# Stepwise modification of a helical minibinder against a DUF488 domain-containing protein

The target is a DUF488 domain-containing protein, and the sequence used may represent a single domain of it. The site combines helical and loop surfaces, with hydrophobic side chains lying among charged ones.

Target sequence: MEIYTIGFTKKSAEEFFEILKQNGIKCLIDVRLHNQSQLAGFAKRNDLKYFLRELCGTEYQHEPRLAPTEEILEDYRHKKIGWEEYRQRFLKLLADRKVAEFLPRQLFETPTVLLCSESQAEYCHRRLVAEYLQRVWGDVVIRDL

Starting binder, 63 residues with two helices: MTRKEEKEFRIRQIQEIDEAFVRYFKYIKENGLLSIDELIKLVNKFQNVMDELIEELEEEFDQ

Modelled complex:
Amino acid sequence: MEIYTIGFTKKSAEEFFEILKQNGIKCLIDVRLHNQSQLAGFAKRNDLKYFLRELCGTEYQHEPRLAPTEEILEDYRHKKIGWEEYRQRFLKLLADRKVAEFLPRQLFETPTVLLCSESQAEYCHRRLVAEYLQRVWGDVVIRDL
Amino acid sequence: MTRKEEKEFRIRQIQEIDEAFVRYFKYIKENGLLSIDELIKLVNKFQNVMDELIEELEEEFDQ
């Protein structure tokens, strides 16, 4: 089973939508805590859902339960904690929330991507979600797009 | 107008441009006037303009 990840920062809109089309992505799970924080553009929640459907045939879901808490995000962004502490706190949060139980494995039987803003998956919670599911479910290949 | 008020005004103008583009895009899509590939290129061109406006705003008001 494959779990894809993607970020939109430093990608053109053409690159972003073409990558989704080329990989046959059927569902995009937005793992941003706040999906309406974008000033403008295609990644703003209502616009993103619309463009995904109309340009790619991709379904959109916002799943804030796969995002860090506001506190964890603020602590990391303001450098009050480093990456390893962020990682540990977030992985504990995923376990406490039982994310591997409420996410249906069937969702990933078709190409499904986890979206956040960061350009690179390294040091991003989208990658941590994918790695957590890989550890718990087994037999998972992660594709960072 | 204060610096904060000017920034907020410019943000609202950028958002109005974005909303107008989405309305235009919906019209084009609903009437079948462009192919999917052409629509992706249209969104891309518009996003480049919006990125420039946002960058200019950030350079002027952010530190």

All structures and binding effects described here are computed, and none is measured. Each variant is built from and compared with the incumbent, the best design up to that point. Target residues are always identified as such; all others belong to the binder.

## 1. K26->L and N44->D

Compared with the starting design, K26->L with N44->D is predicted to reduce affinity. Position 26, in the first helix, still touches target Y50, but neighbouring F25 loses that contact. In the second helix, D44 keeps the hydrogen bonds to the backbone of target A13 and E14, loses the one to target S12, and brings negative charge near target E14. A new salt bridge from D18 to target K44 apparently does not compensate, and neither replacement is kept.

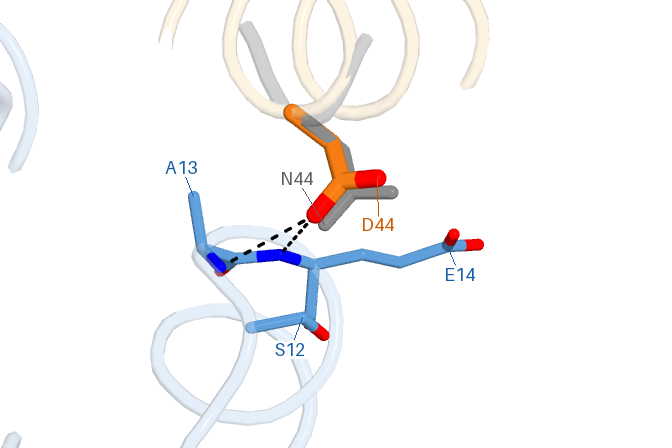
N44->D beside target S12, A13 and E14, with the old side chain gray, the new one orange and target residues blue. In every panel, a dashed line is a polar contact in that particular model; a bond that most other predictions lack is treated as absent in the text.

## 2. V22->P, K26->L and I40->V

If the binder undergoes V22->P, K26->L and I40->V, its complex is expected to form far less readily. The model finds no reliable binding arrangement. Proline at the marginal contact position 22 may distort the first helix, while valine shortens a side chain that rested against target E14, F17 and L55. The starting design remains the incumbent.

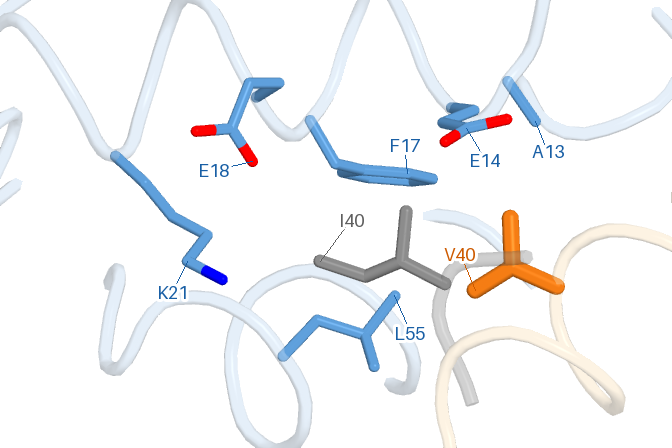
I40->V near target E14, F17 and L55.

## 3. Q15->R and K29->R

In this model, Q15->R with K29->R appears to leave the binder better at binding the target. Q15 only grazed target L39, whereas R15 lies against it, plausibly helped by its longer aliphatic stem. R29 retains lysine's contact and salt bridge with target E54, and D18 gains a salt bridge to target K44. The contributions cannot be separated, and both replacements are carried forward.

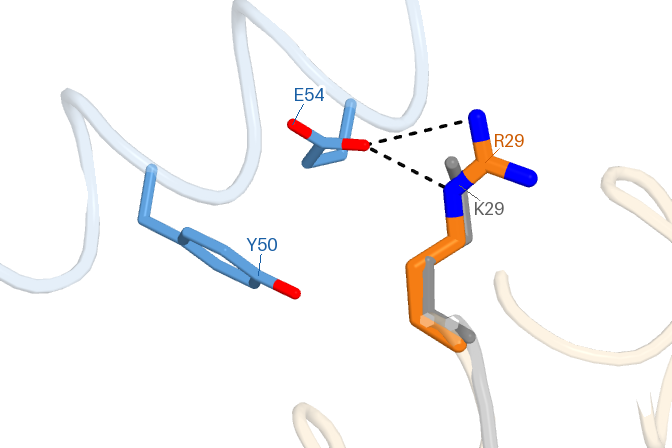
K29->R beside target Y50 and E54.

## 4. D18->F and R29->S

D18->F with R29->S is predicted to reduce affinity relative to the incumbent. F18 rests against target G41 and D47, giving up aspartate's contact with target A40, hydrogen bond to the target G41 backbone and salt bridge to target K44. S29 hydrogen-bonds to target E54 but cannot pair charges with it. The lost polar interactions may explain the decline, and the variant is dropped.

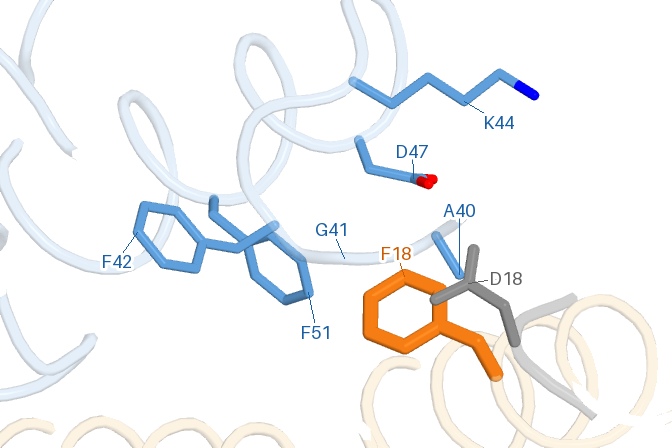
D18->F near target A40, G41, K44 and D47.

## 5. N44->D and E52->K

With N44->D and E52->K, the complex is expected to form about as readily as before. Here D44 preserves asparagine's hydrogen bonds, including that to target S12, despite the nearby charge of target E14. Position 52 has no stable target contact in either form. Aspartate thus seems tolerable at 44, so it may not account for the decline in variant 1. The incumbent stands.

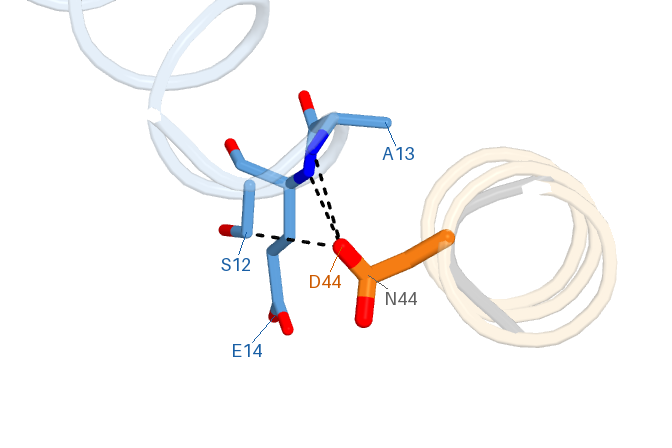
N44->D beside target S12, A13 and E14.

## 6. K26->D, K41->R and L57->V

K26->D, K41->R and L57->V together appear to make the modelled binder much worse at binding. No dependable complex emerges. Previously, K26 lay against target Y50, K41 formed a salt bridge with target E14, and L57 brushed target L39. Aspartate offers an aromatic ring little nonpolar surface, and both it and valine are weaker helix formers than the residues they replace. The cause remains unresolved, and none is retained.

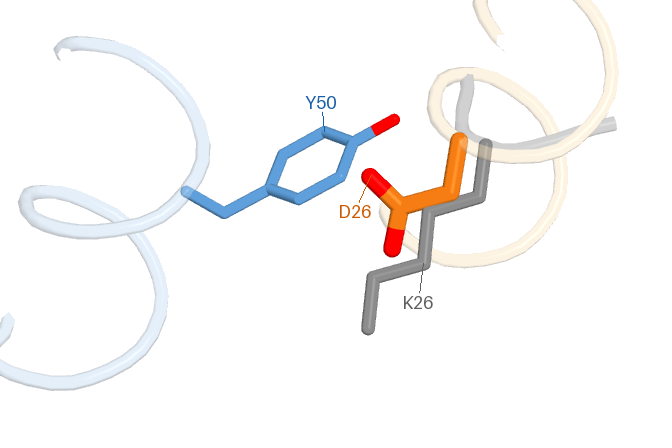
K26->D near target Y50, with the variant superimposed on the earlier design's pose.

## 7. F25->S and K41->R

F25->S with K41->R is predicted to reduce affinity sharply. The binder cannot be placed with confidence. F25 had covered target Y50, F51 and L55, a largely hydrophobic patch that small, polar serine is poorly suited to fill. This is a plausible cause, although R41 may also contribute. The incumbent is unchanged.

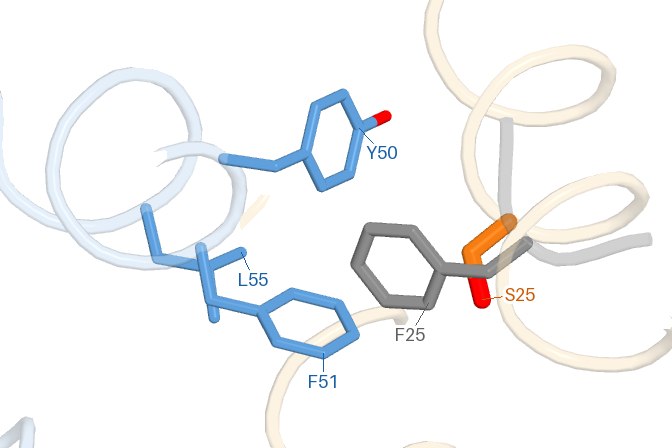
F25->S facing target Y50, F51 and L55.

## 8. R29->L and L57->D

After R29->L and L57->D, the complex is expected to form much less readily. Its geometry becomes uncertain. Leucine cannot reproduce the salt bridge from R29 to target E54, and D57 puts a charge where leucine lightly touched target L39. Either could be costly, and both are discarded.

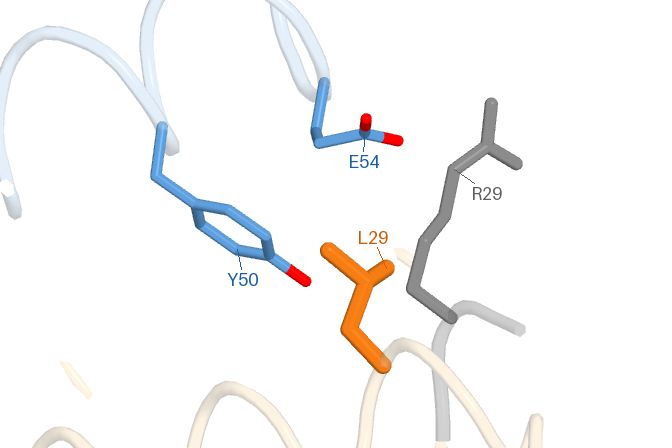
R29->L beside target Y50 and E54.

## 9. R29->E and V43->S

In this model, R29->E with V43->S leaves the binder far worse at binding. No trustworthy arrangement is found. Glutamate would face target E54 with a like charge, and serine removes the nonpolar surface that V43 presented to target F17 and F51. Both helices thus probably lose a useful interaction, and the incumbent stays.

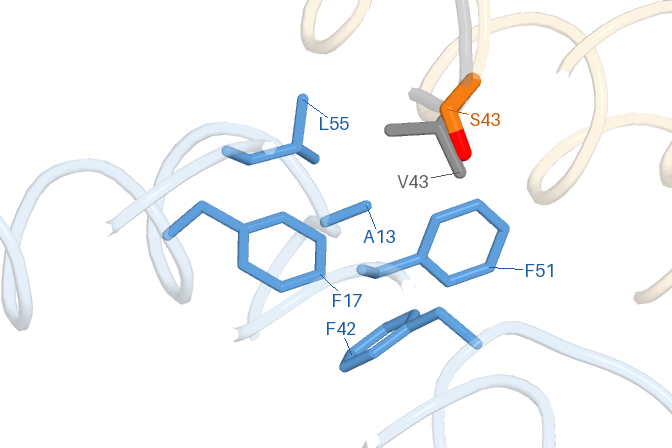
V43->S near target F17 and F51, with the variant superimposed on the earlier design's pose.

## 10. E19->R and V43->L

Compared with the incumbent, E19->R with V43->L is predicted to enhance affinity. E19 had no lasting target contact, whereas R19 forms a salt bridge with target D47, albeit near positively charged target K44. L43 keeps valine's contacts with target F17 and F51 and also reaches target A13 and F42, suggesting a better-filled hydrophobic pocket. Although K41 loses its salt bridge to target E14, the pair is carried forward.

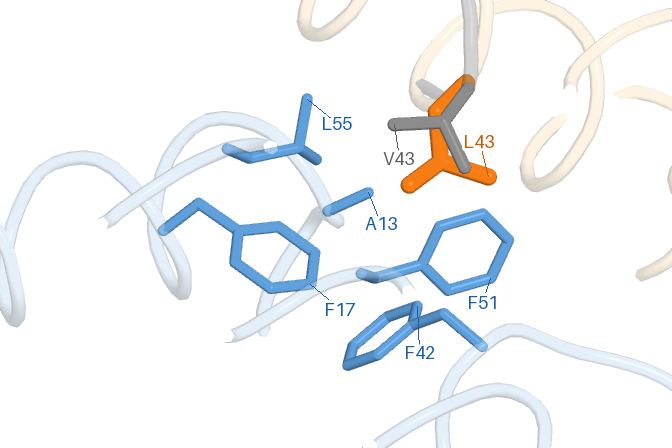
V43->L among target A13, F17, F42 and F51.

## 11. R19->Y and I36->L

If the binder undergoes R19->Y and I36->L, its complex is expected to form less readily. Y19 loses the salt bridge to target D47 and finds no stable substitute. At 36, isoleucine sat against target L55, but leucine only skims target E54 and L55. Both charge and side-chain shape may matter here, and the variant is set aside.

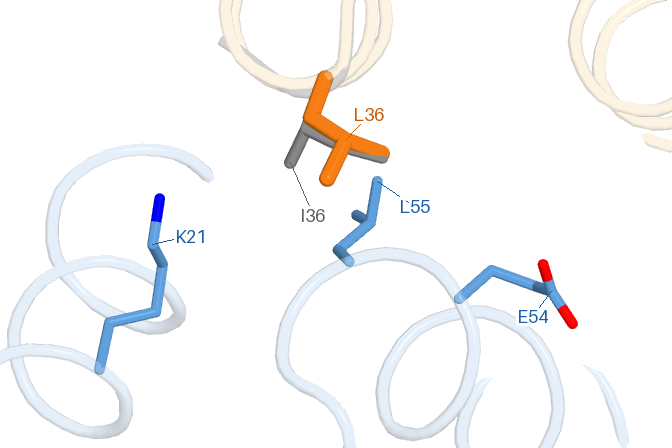
I36->L near target K21, E54 and L55.

## 12. Y27->F, N44->S and D62->I

Y27->F, N44->S and D62->I together appear to make the modelled binder better at binding. Positions 27 and 62 have no persistent target contact before or after. S44 keeps its hydrogen bond to the target E14 backbone but loses those to target S12 and A13. Meanwhile, Q47 trades its hydrogen bond to the target F42 backbone for bonds to the backbone of target K11 and A13, and touches target S12. The smaller serine may make room for this, although its effect is not isolated. All three replacements enter the incumbent.

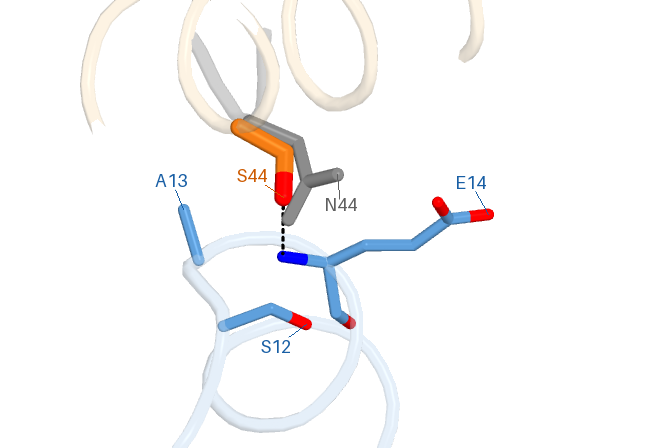
N44->S beside target S12, A13 and E14.

## 13. D18->Y, R29->E and K41->M

D18->Y, R29->E and K41->M are together predicted to reduce affinity greatly. Y18 hydrogen-bonds to target G41 and D47 but loses the links to target A40 and K44. E29 hydrogen-bonds to target Y50, yet faces target E54 with a like charge, while M41 preserves contact with target E14. R15 and M50 also lose touch with target L39 and A40, respectively. The new hydrogen bonds apparently cannot offset these losses, and nothing is kept.

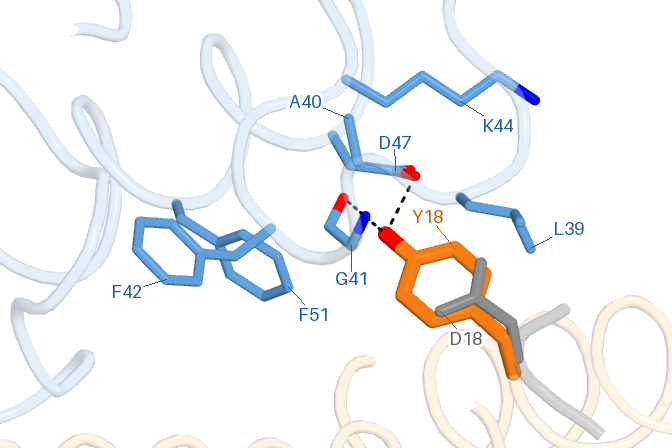
D18->Y near target A40, G41, K44 and D47.

## 14. K41->R, L43->I and I54->K

With K41->R, L43->I and I54->K, the complex is expected to form far less readily. R41 makes only slight contact with target E14. Of the pocket that leucine filled, I43 reaches only target F51, suggesting that branching near the backbone fits less well. K54 exchanges nonpolar contact with target L39 for a hydrogen bond to its backbone, and I14 and R15 also let go of that residue. The incumbent is retained.

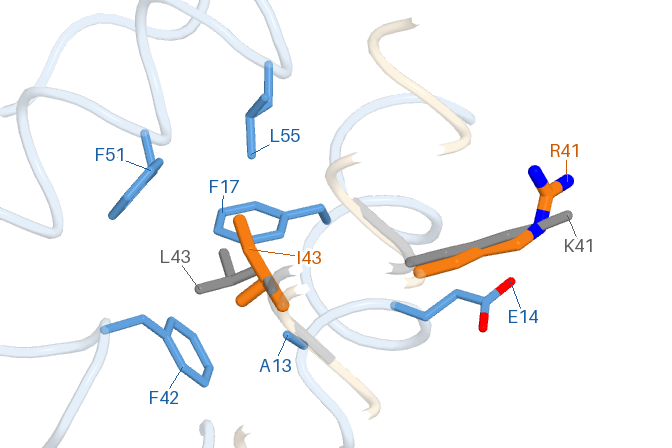
L43->I and K41->R near target A13, E14, F17, F42 and F51.

## 15. D37->E and L43->R

In this model, D37->E with L43->R leaves the binder much worse at binding. No binding geometry is well supported. E37 conserves the charge that paired with target K21, whereas R43 would introduce a long, charged side chain among target F17, F42 and F51. The latter seems the likelier cause on chemical grounds, but neither is kept.

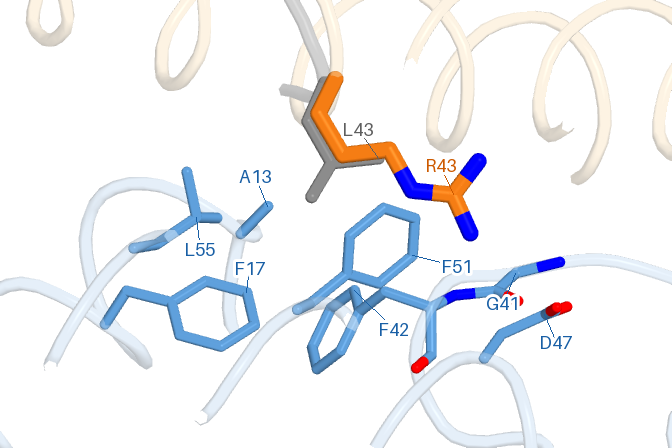
L43->R near target F17, F42 and F51, with the variant superimposed on the earlier design's pose.

## 16. E8->Q, L39->G and I54->V

Relative to the incumbent, E8->Q, L39->G and I54->V are predicted to reduce affinity. Position 8 stays out of stable contact, and V54 still meets target L39. Glycine at the binder's own position 39 loses the contact with target L55 and may loosen the second helix. The incumbent holds.

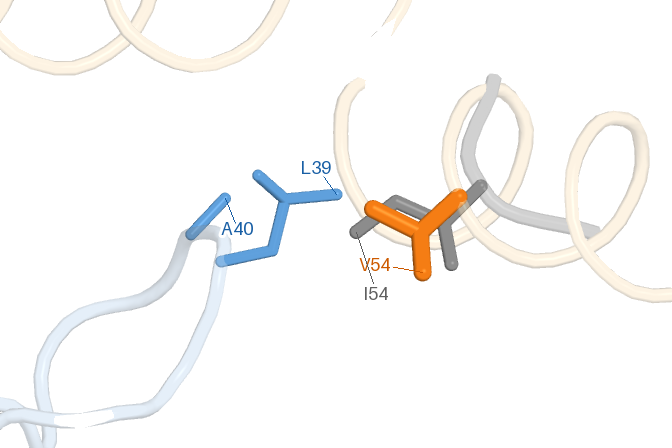
I54->V beside target L39 and A40.

## 17. R10->Y and R23->K

After R10->Y and R23->K, the complex is expected to form less readily. Neither first-helix position contacts the target consistently in either design, and V22 even gains contact with target D47. The contacts do not explain the result, and the variant is dropped.

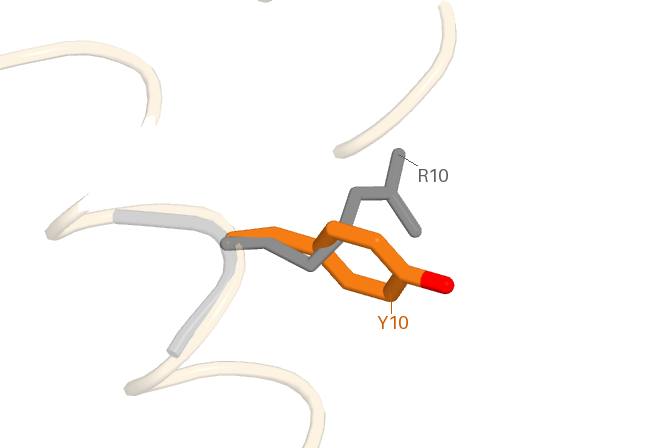
R10->Y, with no target residue close enough to be drawn.

## 18. D18->H and S44->P

D18->H with S44->P appears to leave the modelled binder far worse at binding. H18 hydrogen-bonds to target D47 but loses the target G41 hydrogen bond and target K44 salt bridge. P44 loses the hydrogen bond to the target E14 backbone and may bend the second helix. The salt bridge from R19 to target D47 also disappears. Neither replacement is adopted.

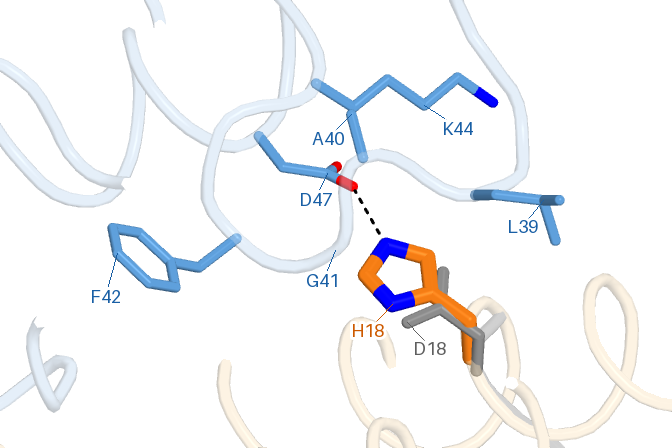
D18->H near target G41, K44 and D47.

## 19. D37->S and Q63->N

Compared with the incumbent, D37->S with Q63->N is predicted to roughly preserve affinity. S37 gives up both the salt bridge to target K21 and the like-charge approach to target E18, effects that may cancel. Terminal position 63 has no stable target contact either way. The incumbent remains.

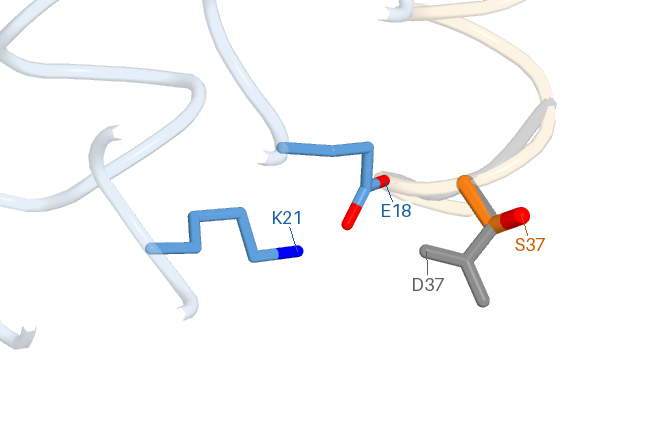
D37->S beside target E18 and K21.

## Final design and target preferences

The best design is variant 12, which carries Q15->R, E19->R, Y27->F, K29->R, V43->L, N44->S and D62->I. Its interface is modelled with confidence, and it is predicted to bind far better than the starting design.

Final sequence: MTRKEEKEFRIRQIREIDRAFVRYFKFIRENGLLSIDELIKLLSKFQNVMDELIEELEEEFIQ

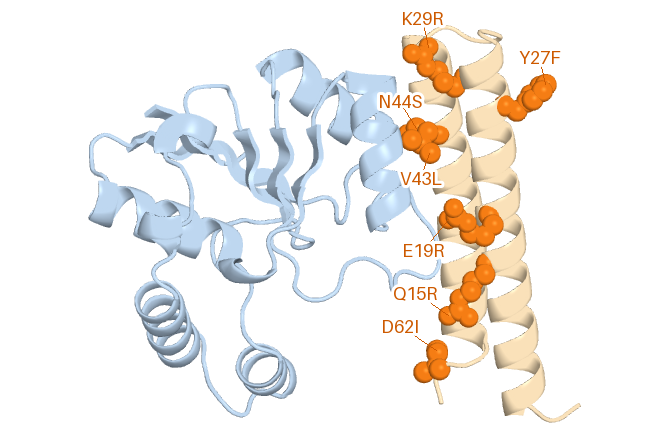
The final complex, with the target pale blue, the binder pale orange and side chains that differ from the start as orange spheres.

Because replacements were always made in combination, preferences at single positions are inferences. The predictions favor a hydrophobic centre: F25 against target Y50, F51 and L55, leucine at 43 among target A13, F17, F42 and F51, and I36, L39 and I40 around target L55. The loop at target L39 and A40 is covered by I14, M50, I54 and R15.

Around this centre, they favor positive charge at 19 and 29, opposite target D47 and E54, and aspartate at 18 for target G41 and K44. Serine at 44 and glutamine at 47 hydrogen-bond to the backbone around target K11 to E14. The salt bridge at 37 appears dispensable.

The predictions argue against aromatic rings at 18, neutral or negative residues at 29, serine at 25 or 43, isoleucine or arginine at 43, and proline or glycine within the helices. Replacing K26, K41 or L57 also accompanies weaker predicted binding in every variant tried, so these are best left in place.